Researcher: The target is the probable FAD-linked sulfhydryl oxidase FPV093 from Fowlpox virus: MDPRYWGSSFWIVIFIIITKFKHDIETCKRHLYNICKALPCAECKDHALQAIQKNNIMSSNDINYIYFFFISLYNNLVFNPERCIDIKKVKKLI

The starting design is an antibody Fv: VH: QITLKESGPTLVKPTQTLTLTCTFSGFSLSTEGQIVSWIRQPPGKALEWLASILSGDFKTYNPSLKSRLTVTKDTSKNQVVLTMTNMDPVDTATYYCARVKDLYFDYWGQGTLVTVSS VL: DIQMTQSPSSLSTSVGDRVTITCRASQDIFSNLAWYQQKPGKAPKLLIYDATTLQSGVASRFSGSGSGTDFTFTISSLQPEDVATYFCQQSRIAPFTFGQGTKLEIK

The two are predicted to dock like this:
Amino acid sequence: MDPRYWGSSFWIVIFIIITKFKHDIETCKRHLYNICKALPCAECKDHALQAIQKNNIMSSNDINYIYFFFISLYNNLVFNPERCIDIKKVKKLI
Amino acid sequence: QITLKESGPTLVKPTQTLTLTCTFSGFSLSTEGQIVSWIRQPPGKALEWLASILSGDFKTYNPSLKSRLTVTKDTSKNQVVLTMTNMDPVDTATYYCARVKDLYFDYWGQGTLVTVSS
Amino acid sequence: DIQMTQSPSSLSTSVGDRVTITCRASQDIFSNLAWYQQKPGKAPKLLIYDATTLQSGVASRFSGSGSGTDFTFTISSLQPEDVATYFCQQSRIAPFTFGQGTKLEIK
Repeated sequence: MDPRYWGSSFWIVIFIIITKFKHDIETCKRHLYNICKALPCAECKDHALQAIQKNNIMSSNDINYIYFFFISLYNNLVFNPERCIDIKKVKKLI
Repeated sequence: QITLKESGPTLVKPTQTLTLTCTFSGFSLSTEGQIVSWIRQPPGKALEWLASILSGDFKTYNPSLKSRLTVTKDTSKNQVVLTMTNMDPVDTATYYCARVKDLYFDYWGQGTLVTVSS
Repeated sequence: DIQMTQSPSSLSTSVGDRVTITCRASQDIFSNLAWYQQKPGKAPKLLIYDATTLQSGVASRFSGSGSGTDFTFTISSLQPEDVATYFCQQSRIAPFTFGQGTKLEIK
């Protein structure tokens, strides 16, 4: 599914979680991780979970770094919609 | 003390690739939570955010320029490198690197003017 | 993208006067706004973040207010060294965007 279709909803949920749980960072991180696991695009999900691991999000105690990371992740997912397109199907039509 | 400095060519011809290096001290991108960004300012115009790179090598780009931008880091040298392809005279600007703290740019390099002309 | 619109584009006033600059966001950015000072030939300097919080080492004559879409930057008593261009910037969502700036001059 094209992340430009669901991306604004993803961002709204991310922002709500960070705002509500900014003083309970462990709960915040757990909710954010679970939202990424539920992404409707498998390639987007794998990219998000890999980025969370590589940037040590689950071990971070810096809510502003976590927020910047999710701003960046949202930007990356929405502006790289080709990640969800099956390139093999497109090439066969040519 | 936290400092950043941009280096690279000051004159580039149209269609060429620009490569700029940000060398910084007083912090390290191997440290969790550190972020370096590239921002440019055309003469007399507003600042434009180009890209950011996080300590975990996660990168984000201005969508209007994403196809032309690459940012990389060399943590051992305290360097971040911006590459911008297919330069055009409208890309003439002062290019800055900056550290992000708490969502804002708290330390900036002095900037380097890059002129794109024949 | 969130557009940041500053007003006025330029301002000329006297030492000791109160200066007010406004910034409007095209969408709700809550309090995710910063103000920068830029002198000719120099890099921007962060003055205020989170709409109202003064950066360490910044003079107390500088202040910020507002939330949502409408923000105000104030210099309570203009000093000669305050001649510069002032910018707002939103950090709510990428791409991070800046106002076009307000050039402040002394009569």

How does it sit?

Modeller: Every structure and outcome here is computed rather than measured. Numbering is sequential along each chain; binder residues carry VH or VL, and unlabelled ones are the target's.

The Fv covers a mostly helical, aromatic surface. Target Phe68 is surrounded by VH Ile35, Ser52, Leu54, Val100 and Leu103, plus VL Phe96. VH Phe58 lies over the neighbouring patch around target Phe69, while VL loops reach target Trp11, Phe15 and Tyr67.

Researcher: Does VH G56Q with VL F96V make it a weaker binder?

Modeller: Yes, far weaker in the prediction. Originally, VH Gly56 hydrogen-bonds through its backbone to Asn55, and VL Phe96 rests against Phe68 and Ile71. The variant cannot be placed reliably. Valine may leave a hydrophobic gap, but either swap could be responsible. The start remains the working design.

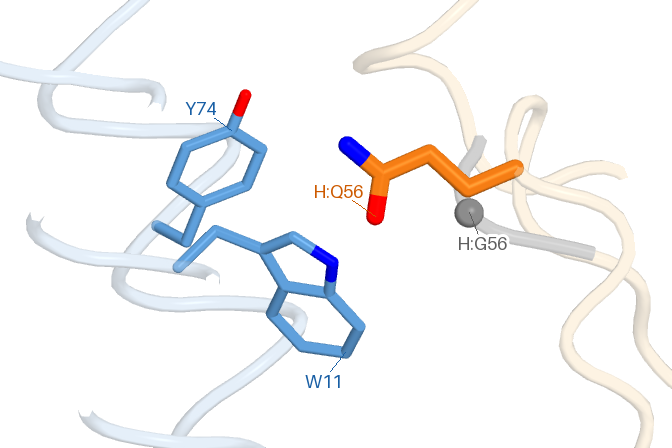
VH G56Q near target Trp11 and Tyr74, binders superimposed, with the old residue gray, the new orange and the target's blue. These views use one predicted model apiece and draw its polar contacts as dashes; the text follows the consensus of the predictions, so the two can differ.

Researcher: Is the VH I35L and G56D variant tighter or looser than the working design?

Modeller: Much looser, as modelled. VH Ile35 normally meets Tyr65 and Phe68, where leucine's different branching might fit poorly. With no trustworthy pose, that cannot be separated from the aspartate's effect.

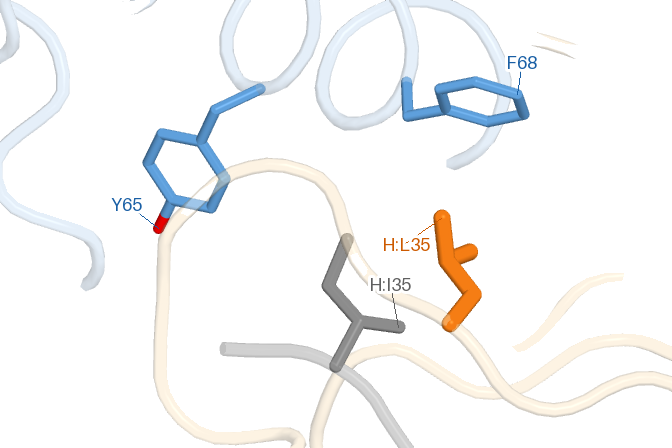
VH I35L with target Tyr65 and Phe68.

Researcher: Would VH G56Q and D102L tighten or loosen the grip?

Modeller: Loosen it greatly, by prediction. Leucine removes a negative charge near target Asp62, but cannot reproduce the side-chain hydrogen bonding of VH Asp102, which pairs with Asn64. The new arrangement is too uncertain to interpret.

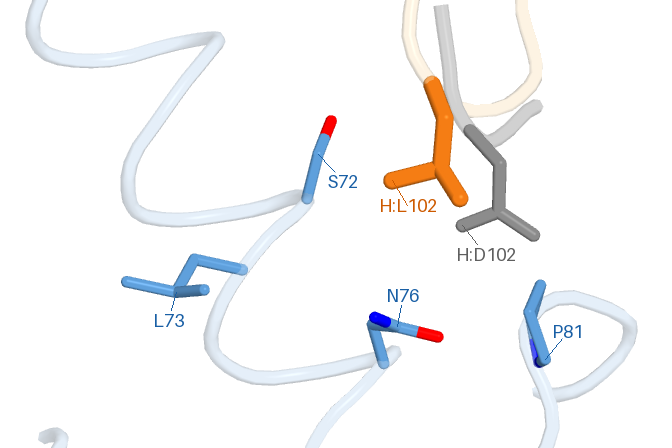
VH D102L, binders superimposed, with target Ser72, Leu73, Asn76 and Pro81.

Researcher: Does VH G56E with VL A94F weaken binding?

Modeller: Yes, predicted binding is far weaker, again without a dependable pose. Two small residues, touching Asn55 and Asn75 respectively, become large, so crowding is one possibility.

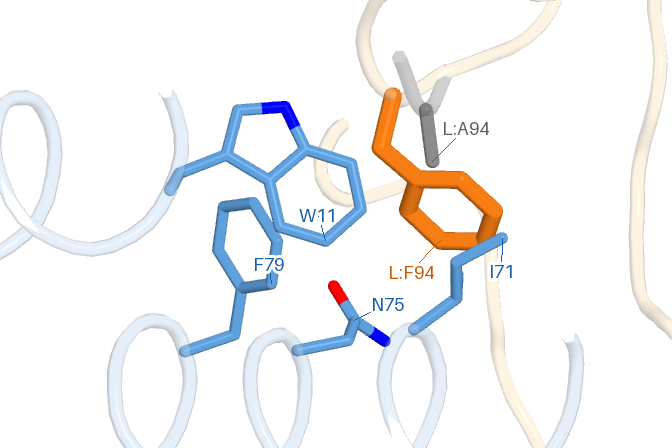
VL A94F, binders superimposed, with target Trp11, Ile71, Asn75 and Phe79.

Researcher: Is VL I93L alone tighter or looser?

Modeller: Probably looser in the model, so it is set aside. Both isomers lie against Trp11 and Tyr74, and VH Glu32 and VL Arg92 even gain contacts. The contacts don't explain this result.

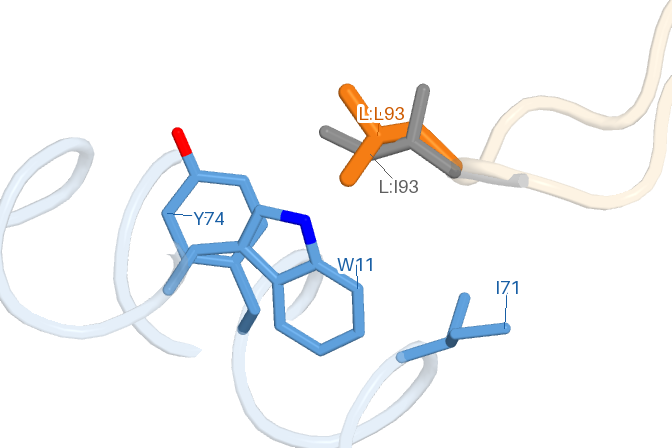
VL I93L with target Trp11, Ile71 and Tyr74.

Researcher: What would VH D102N with VL R92E do to the grip?

Modeller: Loosen it, the prediction says. VH Asn102 keeps the Asn64 hydrogen bond without the like charge near Asp62. VL Glu92 bonds to Trp11 and Tyr67 but loses arginine's Phe15 packing and backbone bond to Tyr67. The bond from VH Gly56 to Asn55 also goes, and these losses may outweigh the charge relief.

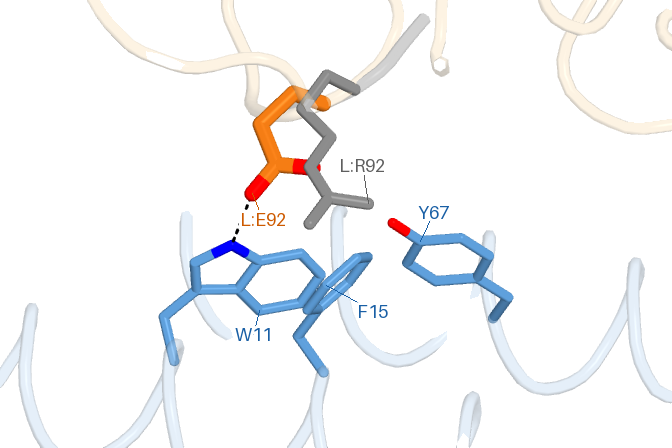
VL R92E with target Trp11, Phe15 and Tyr67.

Researcher: Does VH G33N with VL N32Y make a weaker binder?

Modeller: No, a stronger one is predicted. VH Gly33 only grazes Tyr65; asparagine settles against it and hydrogen-bonds to Ser60. VL Asn32 hardly reaches Tyr67; tyrosine's ring meets both Tyr67 and Phe15. Both swaps seem to fill unused space, although VL Arg92 loses a bond to Tyr67. Both enter the working design.

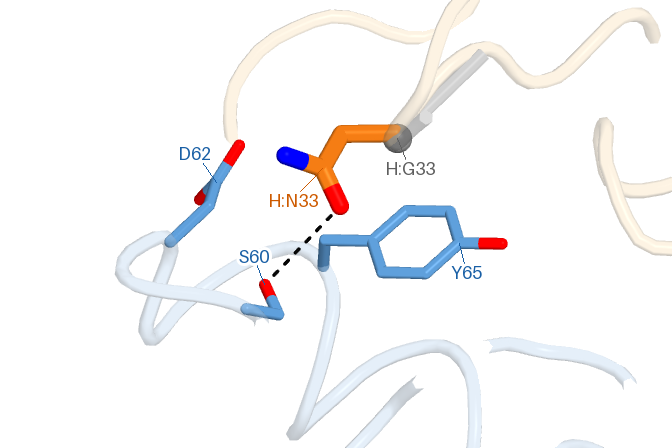
VH G33N with target Ser60, Asp62 and Tyr65.

Researcher: Against that design, is VH G56I with F58Q tighter or looser?

Modeller: Neither; computed affinity is about level, and neither swap is kept. VH Ile56 replaces glycine's backbone bond with packing against Asn55 and Asn56. VH Gln58 covers less than the ring does but hydrogen-bonds to Asn55 and Ser72, and neighbouring backbone adds bonds too. Polar gains plausibly offset the lost hydrophobic contact.

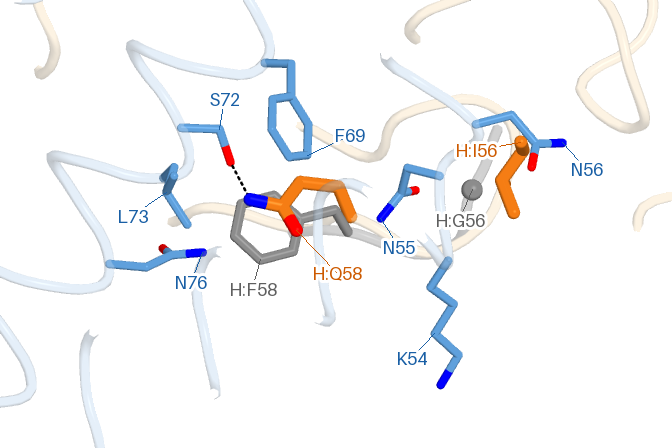
VH G56I and F58Q with target Asn55, Asn56, Phe69 and Ser72.

Researcher: Would VL Y32M and A94Q tighten or loosen the grip?

Modeller: Neither, likely; the prediction hardly moves, so the working design stands. VL Met32 keeps Tyr67 but loses Phe15. VL Gln94 reaches Ile71 and hydrogen-bonds to Ser72 and Asn75, where alanine makes little contact. Gain and loss may cancel.

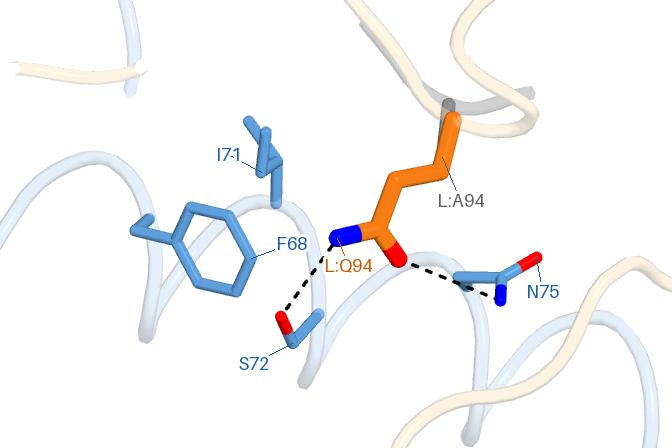
VL A94Q with target Phe68, Ile71, Ser72 and Asn75.

Researcher: Does VL R92Q with I93L weaken binding?

Modeller: No, modelled binding is slightly stronger, and both are carried forward. VL Gln92 retains the backbone bond to Tyr67, and VL Leu93 the packing against Trp11 and Tyr74. Farther away, VH Lys59 and Thr60 gain hydrogen bonds to target Asn76, suggesting a subtle resettling that cannot be credited to either swap alone.

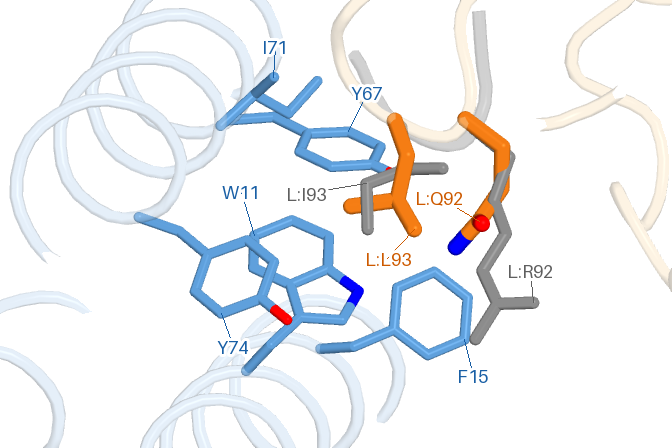
VL R92Q and I93L with target Trp11, Phe15, Tyr67 and Tyr74.

Researcher: Is the VH I35M and T60R variant tighter or looser?

Modeller: Far looser, as computed, and differently docked. VH position 35 leaves Tyr65 and Phe68 for Phe79. VH Thr60's bonds to Asn75 and Asn76 give way to arginine lying against Phe79 and Pro81. One or both longer side chains may not fit the original seat.

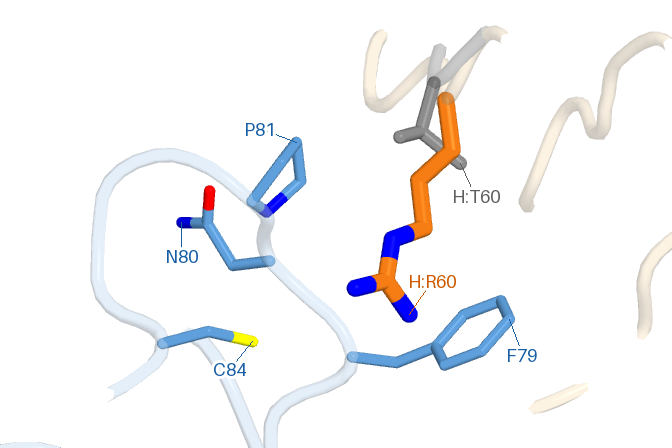
VH T60R, binders superimposed, with target Phe79, Asn80, Pro81 and Cys84.

Researcher: How would VH N33G with VL Q92R change the grip?

Modeller: They are expected to loosen it. VL Arg92 picks up Phe15, but VH Gly33 gives up the Ser60 bond and most contact with Asp62 and Tyr65. That missing side chain is a plausible cause.

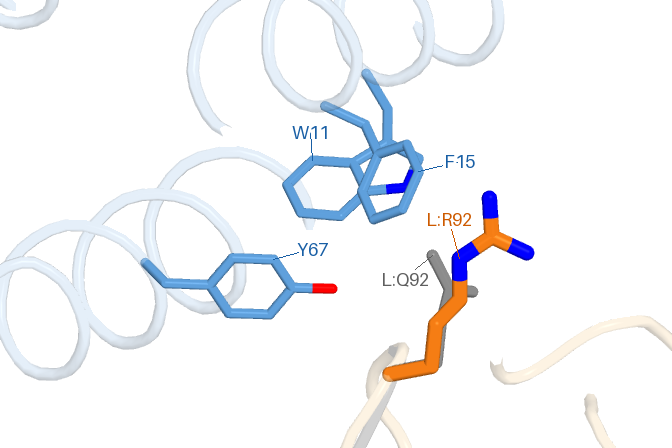
VL Q92R with target Trp11, Phe15 and Tyr67.

Researcher: Does VH G56Q with VL A94Y make a weaker binder?

Modeller: Yes, a far weaker one by prediction. No reliable pose shows what becomes of the old Asn55 and Asn75 contacts. This again pairs a polar side chain at VH 56 with a ring at VL 94, so the blame stays unresolved.

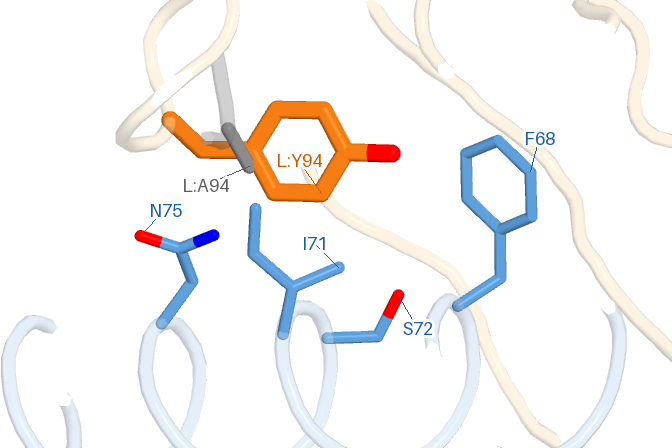
VL A94Y with target Phe68, Ile71, Ser72 and Asn75.

Researcher: Is VH L54G with D102K tighter or looser?

Modeller: Much looser in the model, with an altered pose. VH Leu54 nestles among Tyr65, Phe68 and Phe69, whereas glycine holds nothing consistently. VH Lys102 leaves Asn64 for a salt bridge with Glu43, which apparently cannot make up for the lost contacts.

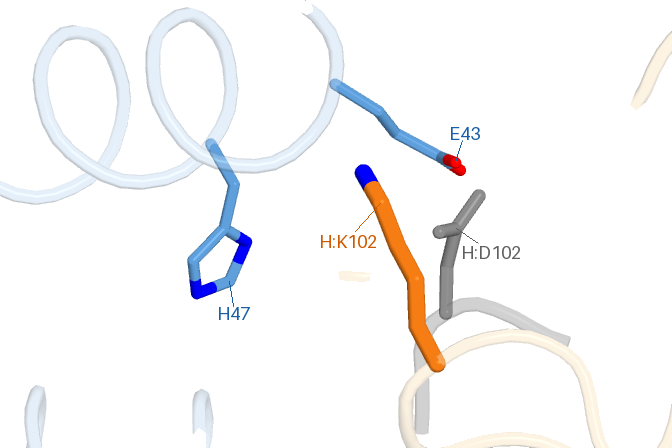
VH D102K, binders superimposed, with target Glu43 and His47.

Researcher: Would VH N33G and T60V tighten or loosen the grip?

Modeller: Loosen it sharply, as predicted. Valine has threonine's shape and still touches Ser72 and Asn75, but lacks a hydroxyl, and the bonds to Asn75 and Asn76 vanish. VH Gly33 loses Ser60, although VH Glu32 bonds there instead. Removing polar anchors in both loops probably compounds the cost.

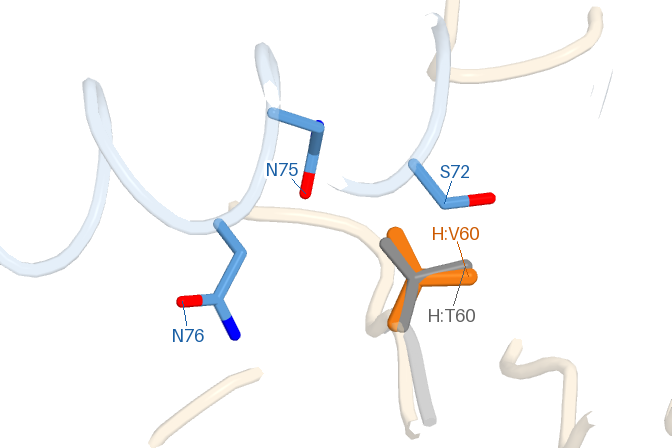
VH T60V with target Ser72, Asn75 and Asn76.

Researcher: Does VH N33D with VL Q92R weaken binding?

Modeller: No, predicted binding is about unchanged, and the working design stays. VH Asp33 preserves the Ser60 bond and Tyr65 packing despite the like charge on Asp62, and VL Arg92 keeps the backbone bond to Tyr67. The same arginine fares worse alongside VH Gly33, which suggests that the side chain at VH 33 matters.

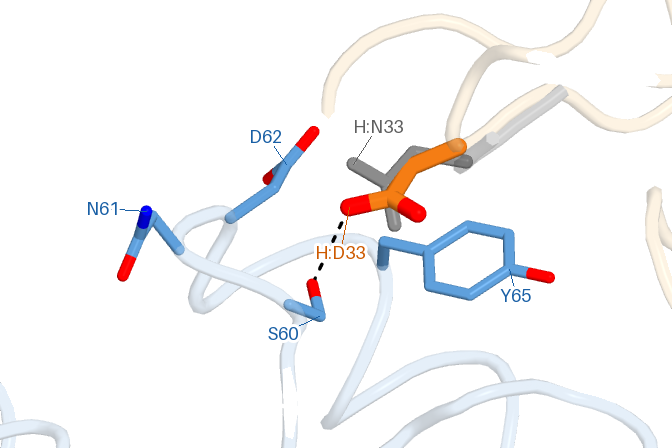
VH N33D with target Ser60, Asn61, Asp62 and Tyr65.

Researcher: Is the VH I35Y and K59N variant tighter or looser?

Modeller: Far looser, as computed. VH Asn59 keeps the backbone bond to Asn76. VH Tyr35 still meets Tyr65 and Phe68 and adds a bond to Tyr65's backbone, but VH Asn33 loses its Ser60 bond and VH Leu54 loses Tyr65. The larger ring may push its neighbours away.

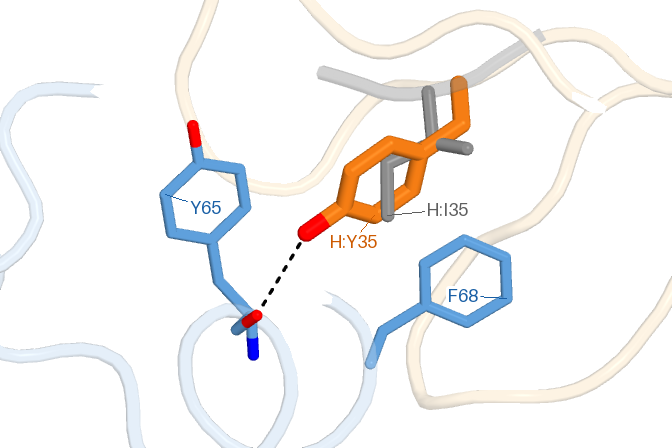
VH I35Y with target Tyr65 and Phe68.

Researcher: Would VL A94L tighten or loosen the grip?

Modeller: Tighten it, by prediction, and it joins the working design. Alanine touches only Asn75, while leucine spans Ile71, Ser72 and Asn75, apparently filling spare room along the helix. A salt bridge also appears between VH Asp57 and target Lys54.

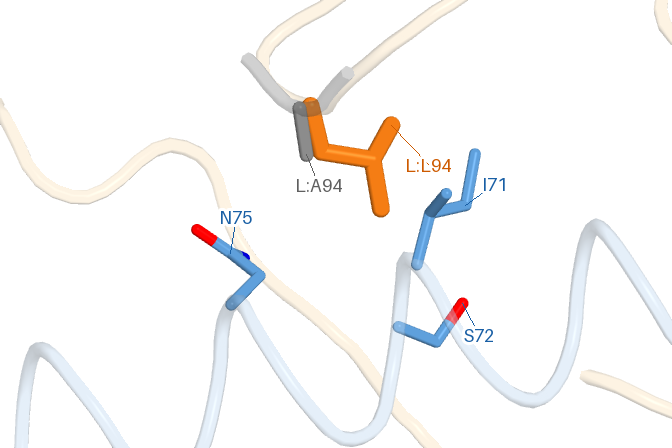
VL A94L with target Ile71, Ser72 and Asn75.

Researcher: Does VH N33G with VL Y32N make a weaker binder?

Modeller: Yes, slightly weaker in the model, so neither is adopted. The smaller residues only brush Tyr65 and Tyr67, giving up the Ser60 bond and the ring's Phe15 contact. VL Gln92 now reaches Phe15, which may soften the loss.

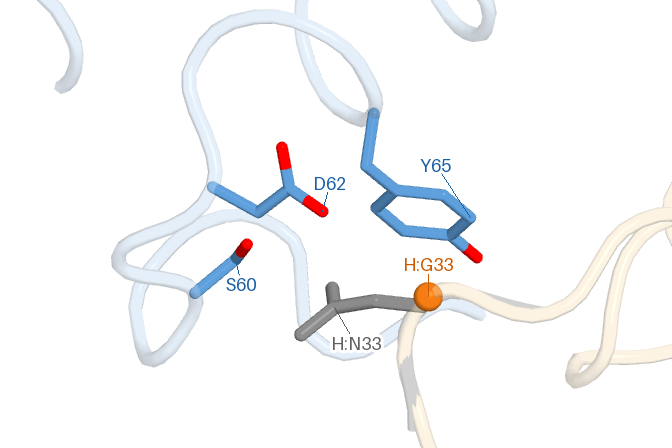
VH N33G with target Ser60, Asp62 and Tyr65.

Researcher: Which design comes out best overall?

Modeller: The one carrying VH G33N with VL N32Y, R92Q, I93L and A94L. It is predicted to bind far better than the start, with a confidently modelled interface: VH: QITLKESGPTLVKPTQTLTLTCTFSGFSLSTENQIVSWIRQPPGKALEWLASILSGDFKTYNPSLKSRLTVTKDTSKNQVVLTMTNMDPVDTATYYCARVKDLYFDYWGQGTLVTVSS VL: DIQMTQSPSSLSTSVGDRVTITCRASQDIFSYLAWYQQKPGKAPKLLIYDATTLQSGVASRFSGSGSGTDFTFTISSLQPEDVATYFCQQSQLLPFTFGQGTKLEIK

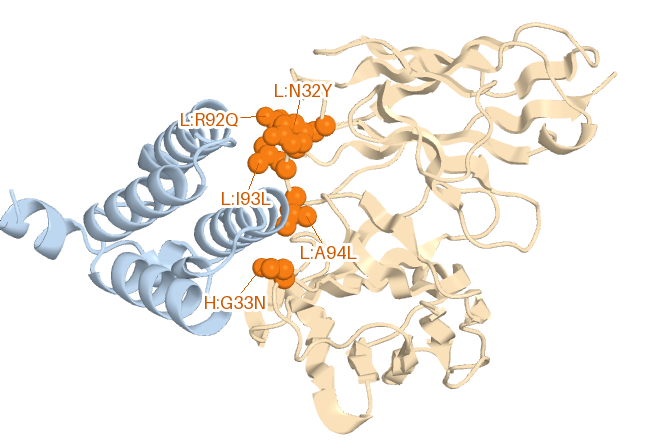
The whole complex, target pale blue and binder pale orange, with side chains that differ from the start as orange spheres.

Researcher: What does this target want from a binder?

Modeller: The predictions favor hydrophobic cover around target Tyr65, Phe68 and Phe69, supplied by VH Ile35, Leu54, Phe58, Val100 and Leu103 with VL Phe96. They favor extending it with leucine at VL 94, against Ile71, and probably tyrosine at VL 32, against Phe15 and Tyr67.

Around that core, they favor compact hydrogen-bonding side chains: asparagine or aspartate at VH 33 for Ser60, and threonine at VH 60 for Asn75 and Asn76. VH Asp102 holds Asn64, and either glutamine or arginine at VL 92 keeps the backbone bond to Tyr67.

They disfavor variants that reshape VH Ile35, strip VH Asn33 or Leu54 to glycine, replace VH Thr60 or Asp102, shrink VL Phe96, or put a ring at VL 94. Glutamine and acids at VH 56 also accompany large predicted losses, although isoleucine is tolerated alongside VH F58Q. These warnings all come from paired swaps, so each marks a risk without isolating its cause.